# Minibinder mutations at an L,D-TPase interface

Target, a bacterial L,D-TPase catalytic domain-containing protein: MVAIGSLCTIRMQAPVRVVARMRKTWFLLFLWIMFGLSPLAAEETPDIEIWLRERVGRFGDYEFPIIGGSAEYPTPVGAFQVEWKSRLWWSKQWNAPMPYAVFFYGGAAIHEGSLSSHSHGCVRVPASAARYIYNLAREKQTRVFVYP

Starting binder, 68 residues: QSKLDQKFRRKMERIDDKLVRRVSKLMNERGLEIEDPEVMAVIDKYQDKFKAAYKKYKKKKAKEEANQ

This is the structural model for those sequences.
Amino acid sequence: MVAIGSLCTIRMQAPVRVVARMRKTWFLLFLWIMFGLSPLAAEETPDIEIWLRERVGRFGDYEFPIIGGSAEYPTPVGAFQVEWKSRLWWSKQWNAPMPYAVFFYGGAAIHEGSLSSHSHGCVRVPASAARYIYNLAREKQTRVFVYP
Amino acid sequence: QSKLDQKFRRKMERIDDKLVRRVSKLMNERGLEIEDPEVMAVIDKYQDKFKAAYKKYKKKKAKEEANQ
Repeated sequence: MVAIGSLCTIRMQAPVRVVARMRKTWFLLFLWIMFGLSPLAAEETPDIEIWLRERVGRFGDYEFPIIGGSAEYPTPVGAFQVEWKSRLWWSKQWNAPMPYAVFFYGGAAIHEGSLSSHSHGCVRVPASAARYIYNLAREKQTRVFVYP
Repeated sequence: QSKLDQKFRRKMERIDDKLVRRVSKLMNERGLEIEDPEVMAVIDKYQDKFKAAYKKYKKKKAKEEANQ
């Protein structure tokens, strides 16, 4: 192992953080030696896009149905980032679980839930979509766009 | 992605993993429902941990960005 100042750049992607695997197995190389520290090549995630009126969401090439808040408790519209995630969040205000919660603005999150009626502001999605988003989204990196 | 972001992500993952393990133990081994007060107490405790970790991270992140 040489004195480490550089890392190899790789274009292959998994949405999961490659950095954790690479820290355990390999530290390298060319970039450290040539120009100092180079971050591990972790590609950005796709954007999460929510269309409230159309009731559709998209994460990369994956499309899924959604339902947002009521007129009384609207889902925030705008450009945000994933702030943090919880696999099981309990809303004290509504006395209800929010499985696979992906928070993007204050108390608003994307989470698994019924699409049969409007929420109190969160974006509900089917179980498979919620798991997919939760597993792939990255705090303070994945952007969330909410369109009216 | 900064080292501060990576550290925050790892801390949130650890908190989440412990929460899920503890709730699963109560529900699977003792047959409790999610609404049971004992389950809710565990959830509440870990929600406080999430909030505290996030607040600390936001404060450190703001300082990091101000020093840029």

The site centered on target residues 83–90, mostly strand, where W84, L88, W89 and W90 offered nonpolar surface among the polar E83, S86 and R87. The binder lay against it with two helices and their connecting loop. All structures and binding outcomes here were computed, and none was measured.

Each design mutated the current lead, initially the starting binder, and was compared with it. Mutations were dropped unless the design became the lead.

## Around target R87 and L88

D16Y/Y54K was predicted to weaken binding greatly. In binder helix 1, D16 had formed a salt bridge with target R87 and hydrogen bonds to its backbone and to Y134. In helix 2, Y54 had rested against target E83 and W84. The variant could not be placed reliably, and losing either the carboxylate or the ring could have been responsible.

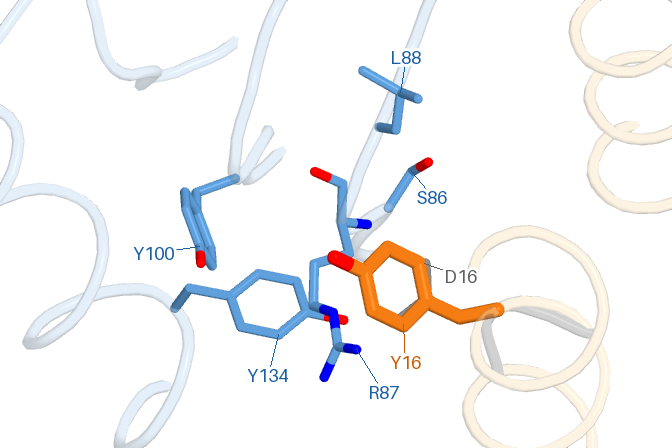
D16Y near target S86, R87 and Y134, with the old side chain gray, the new one orange and target residues blue. Here and below, any dashes link polar atoms that lie close in one sampled model; only those that persist from model to model count as bonds in the text.

L19M/M40R was predicted to strengthen binding and became the current lead. In helix 1, M19 kept leucine's contact with target L88. In helix 2, R40 lay against target W90 as methionine had and added a hydrogen bond to N95, although binder D16 lost its salt bridge. Arginine can both cover a ring and donate hydrogen bonds, a plausible but unisolated source of the gain.

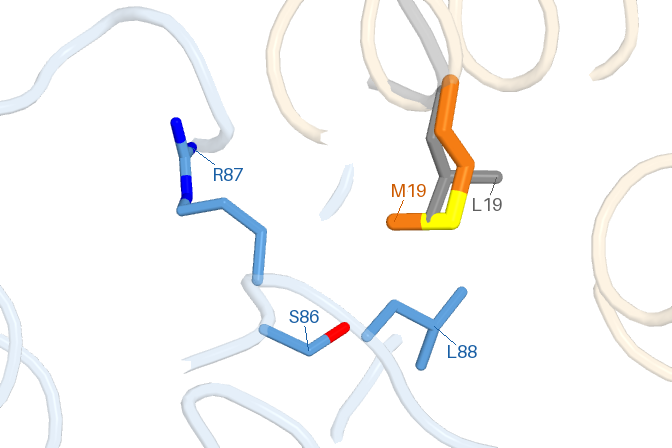
L19M beside target S86, R87 and L88.

For M19I/I43S, predicted binding weakened sharply. Binder M19 and I43, on opposite helices, had both contacted target L88, and no dependable pose remained. Branching at position 19 or the small polar serine at 43 may have spoiled the fit around that leucine.

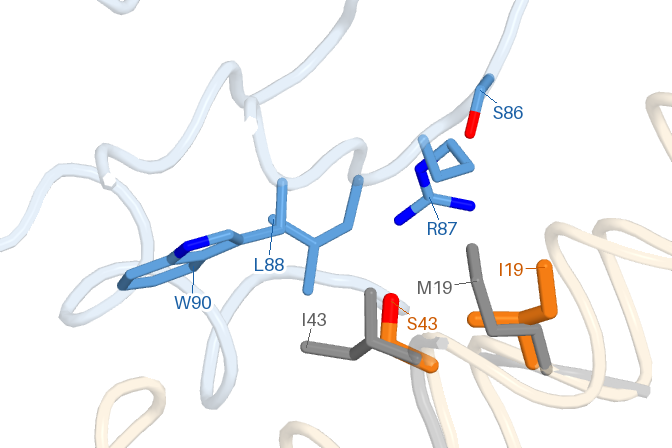
M19I/I43S near target L88 and W90.

I34K was predicted to weaken binding substantially. From the binder's loop, I34 had covered target L88 and W90. The variant's placement was uncertain, but a charged amine would probably be a poor partner for these nonpolar side chains.

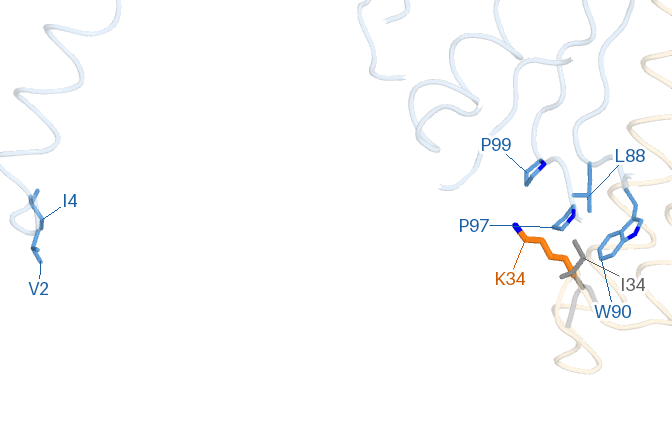
I34K with target L88, W90, P97 and P99.

A large predicted weakening followed I43R. It replaced the binder's isoleucine beside target L88 with a long, charged side chain and left no trustworthy pose. Together with the serine variant, this suggested a need for nonpolar bulk at position 43, whether for the target or for the binder's own fold.

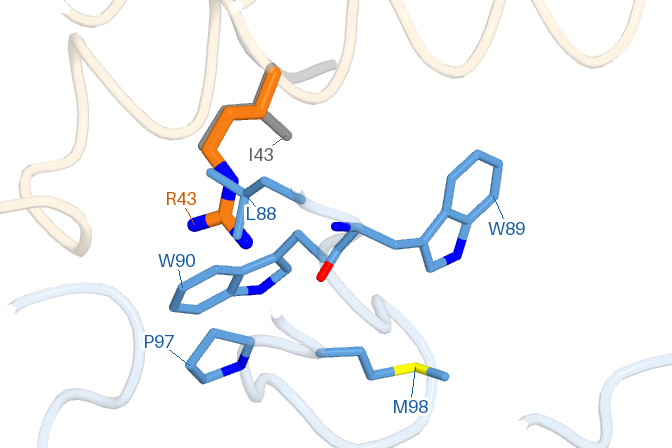
I43R near target L88, W89 and W90.

## The face formed by target S86, W89 and W90

K51M was predicted to strengthen binding and was carried forward. Both side chains lay against target W89 from helix 2, but methionine probably suited the indole better by covering it without a charge. Elsewhere, binder D16 gained a hydrogen bond to target S86, and binder D16 and D17 formed salt bridges with target R87.

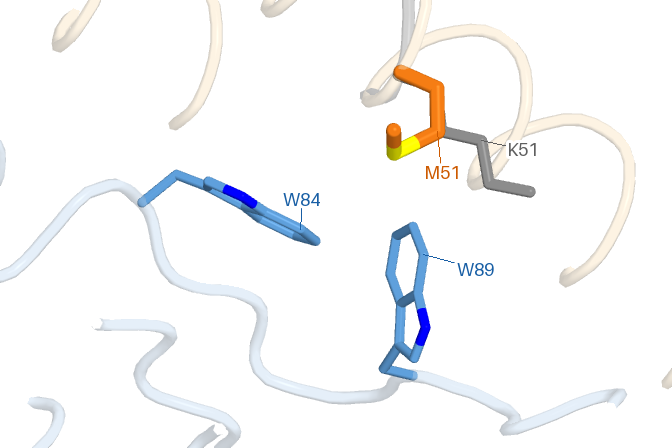
K51M with target W84 and W89.

Predicted binding strengthened with M19L/F50Q, which became the current lead. The restored binder L19 still touched target L88. In helix 2, F50 had contacted target W84, S86 and W89, whereas Q50 sat against S86 and hydrogen-bonded to it. An amide may suit that hydroxyl better than a phenyl ring does. However, the polar contacts gained with K51M disappeared, so the contacts explained the result only partly.

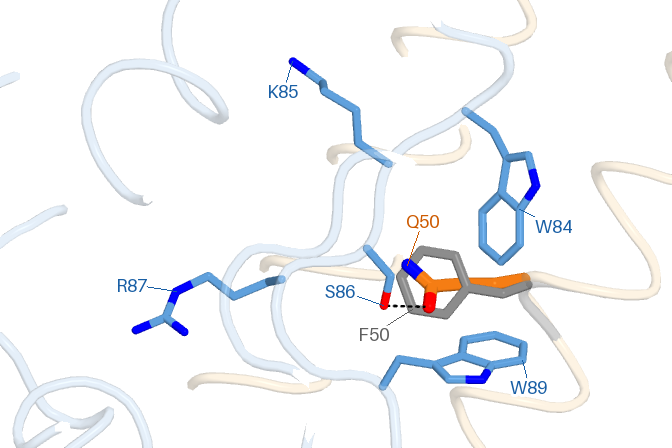
F50Q among target W84, S86 and W89.

R40N was predicted to weaken binding markedly. Binder R40 had reached target W90 and N95, but asparagine held no lasting contact with the target. The pose shifted, and binder Q50 stopped resting against target S86. Asparagine was probably too short to cover the tryptophan as methionine and arginine had.

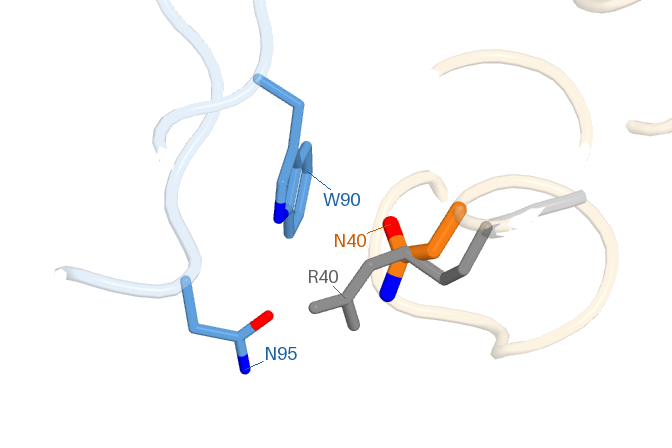
R40N with target W90 and N95.

L19K, predicted to strengthen binding, became the current lead. Leucine had offered only nonpolar contact with target L88, whereas lysine hydrogen-bonded to the L88 backbone and to S86. Its reach and terminal amine appeared to suit these exposed polar groups. The pose also shifted: binder D16 exchanged target Y134 for S86 as a hydrogen-bond partner, binder D5 met target K140, and binder F8 left target E139.

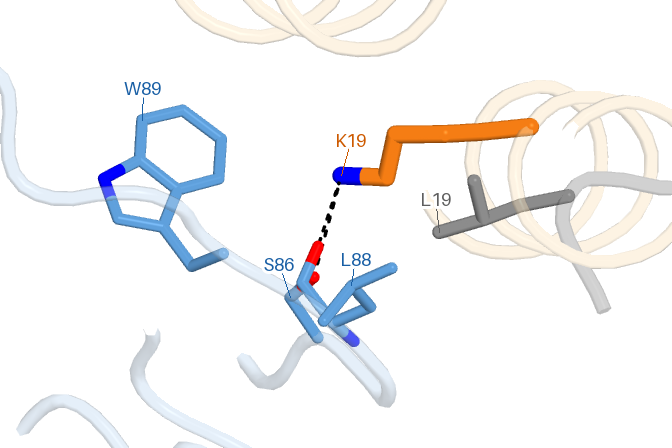
L19K beside target S86, L88 and W89.

## The site's polar groups and flanks

K19M/K58R was predicted to weaken binding. Binder M19 lay against target R87 and L88 but could not make lysine's hydrogen bonds. In helix 2, K58 had formed a salt bridge with target E83, while R58 found no stable partner despite having the same charge. Binder R40 also lost its bond to target N95. Any of these losses could have contributed.

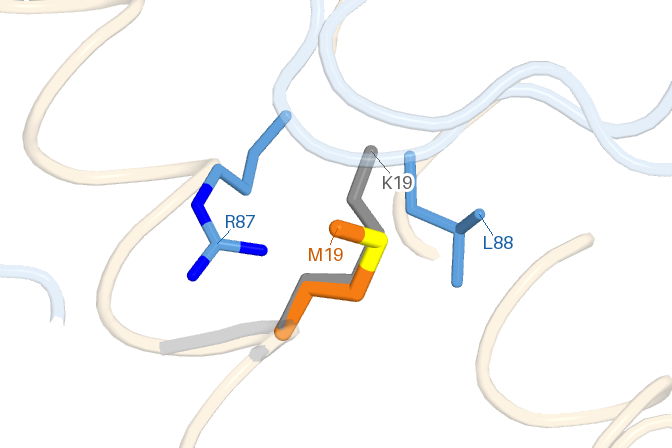
K19M beside target R87 and L88.

With R40Q/Q47E, the predicted weakening was large. Binder Q40 retained neither of arginine's contacts with target W90 and N95. In helix 2, Q47 had lain against target W89 and W90 and hydrogen-bonded to the W90 backbone. E47 instead engaged target S86 and formed a salt bridge with R87, in a different pose. The new charge pair evidently did not compensate for both positions leaving W90.

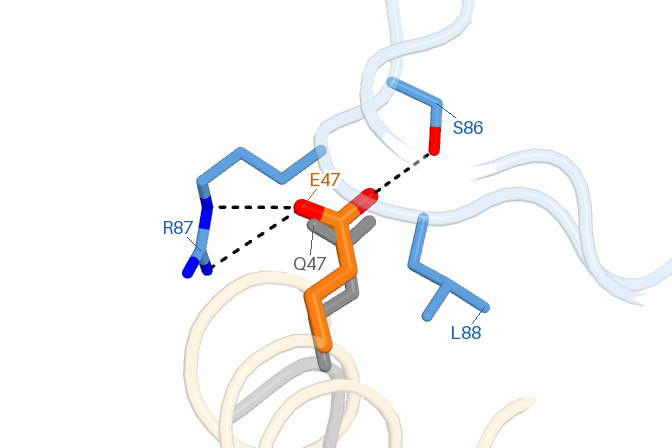
Q47E with target S86, R87 and L88.

D5E/Y54W was predicted to weaken binding. Early in helix 1, E5 touched target K140 as aspartate had. Binder W54 contacted target E83 and W84 but lacked the hydrogen bond that tyrosine made to E83 in the current lead. The missing hydroxyl was the likelier cause, although it was not tested alone.

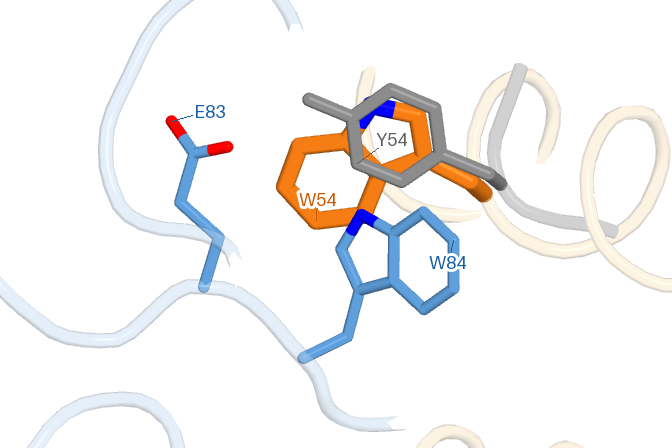
Y54W against target E83 and W84.

## Along the target strand from W84

M12L/D16N was predicted to weaken binding severely. In helix 1, M12 had rested on target W84, and D16 had hydrogen-bonded to target S86 and the R87 backbone. Although both substitutions were conservative, no reliable pose emerged. Leucine's shorter, branched shape or the loss of aspartate's charge may have been the cause.

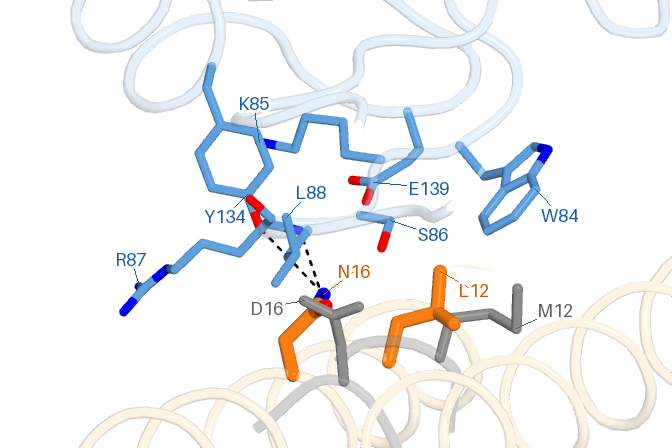
M12L/D16N near target W84, S86 and R87.

Predicted binding fell steeply with Q47Y/Q50F. Both binder glutamines had contacted target W89, and Q47 had also engaged W90 and its backbone. The variant's position could not be established. Two rings may have crowded this surface while removing the backbone hydrogen bond, though earlier leads had accommodated F50.

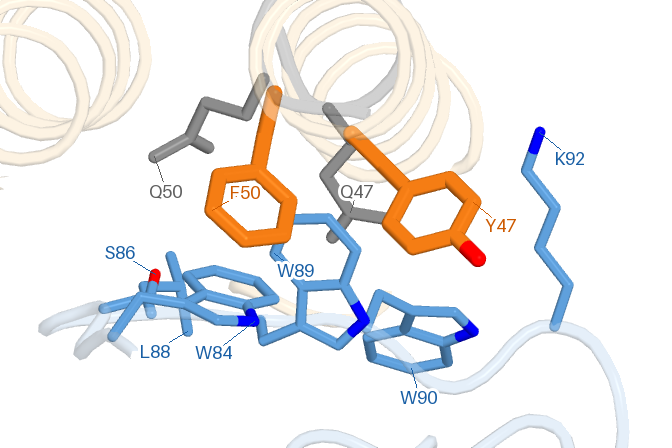
Q47Y/Q50F near target W89 and W90.

Q50Y was predicted to weaken binding greatly. Glutamine had touched target W89, while tyrosine contacted both W84 and W89 and hydrogen-bonded to the K85 backbone. Binder M12, however, lost its hold on target W84. Tyrosine, longer than the original phenylalanine, may have displaced it, so the added contacts came at a cost.

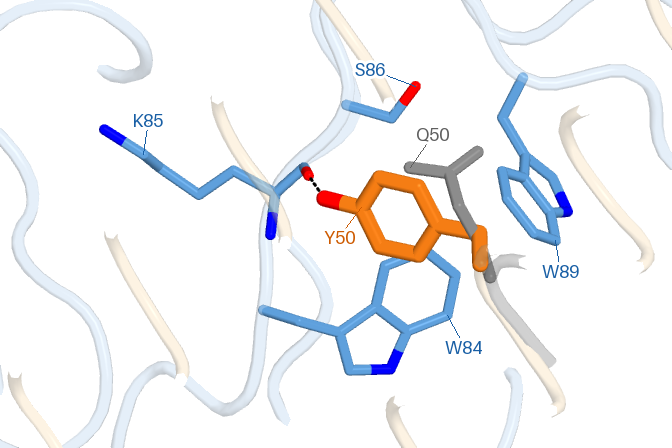
Q50Y among target W84, K85 and W89.

Weaker binding was predicted for K19S. Binder K19 had hydrogen-bonded to target S86 and the L88 backbone, but serine made no persistent contact. Binder D16 switched from target S86 back to Y134, and binder D48 lost a salt bridge with target K92. Serine apparently lacked the reach for either lysine's bonds or the nonpolar contact of leucine and methionine.

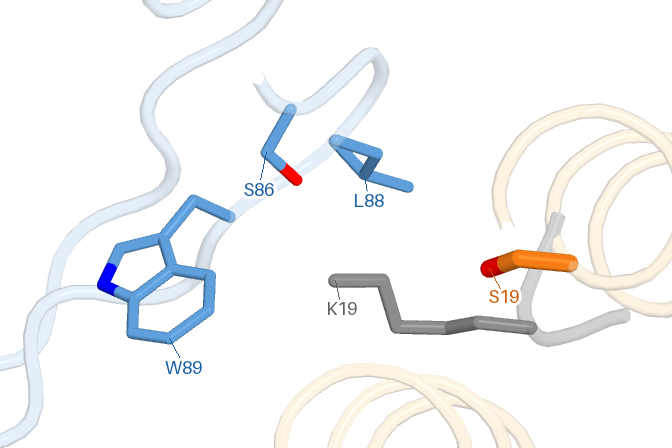
K19S with target S86, L88 and W89.

## The interface as a whole

The best design carried L19K/M40R/F50Q/K51M. It was predicted to bind much more strongly than the starting binder, with a confidently modelled interface.

Final binder: QSKLDQKFRRKMERIDDKKVRRVSKLMNERGLEIEDPEVRAVIDKYQDKQMAAYKKYKKKKAKEEANQ

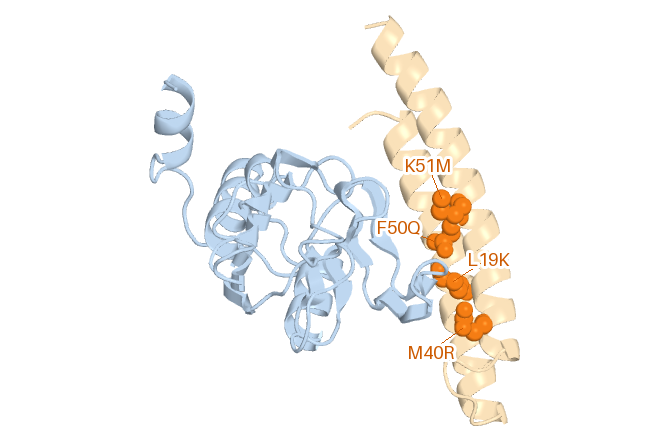
The final complex, with the target pale blue, the binder pale orange and side chains that differ from the start as orange spheres.

The predictions favored covering the target's nonpolar side chains while pairing the polar groups between them. On the binder, that meant nonpolar I34 against target L88 and W90, uncharged M51 on W89, and a long R40 spanning W90 and N95. Binder K19 supplied a far-reaching donor for target S86 and the L88 backbone, and the modestly sized Q50 fitted beside W89.

Evidence from paired mutations was less direct. It supported keeping binder M12 on target W84, acidic D16 at S86 and the R87 backbone, Q47 at the W90 backbone, and Y54 and K58 as partners for E83.

The predictions disfavored positive charge at binder positions 34 and 43, shorter polar side chains at 19 and 40, and tyrosine at 50. A new hydrogen bond or salt bridge was not enough when existing contacts with the target's tryptophans were lost.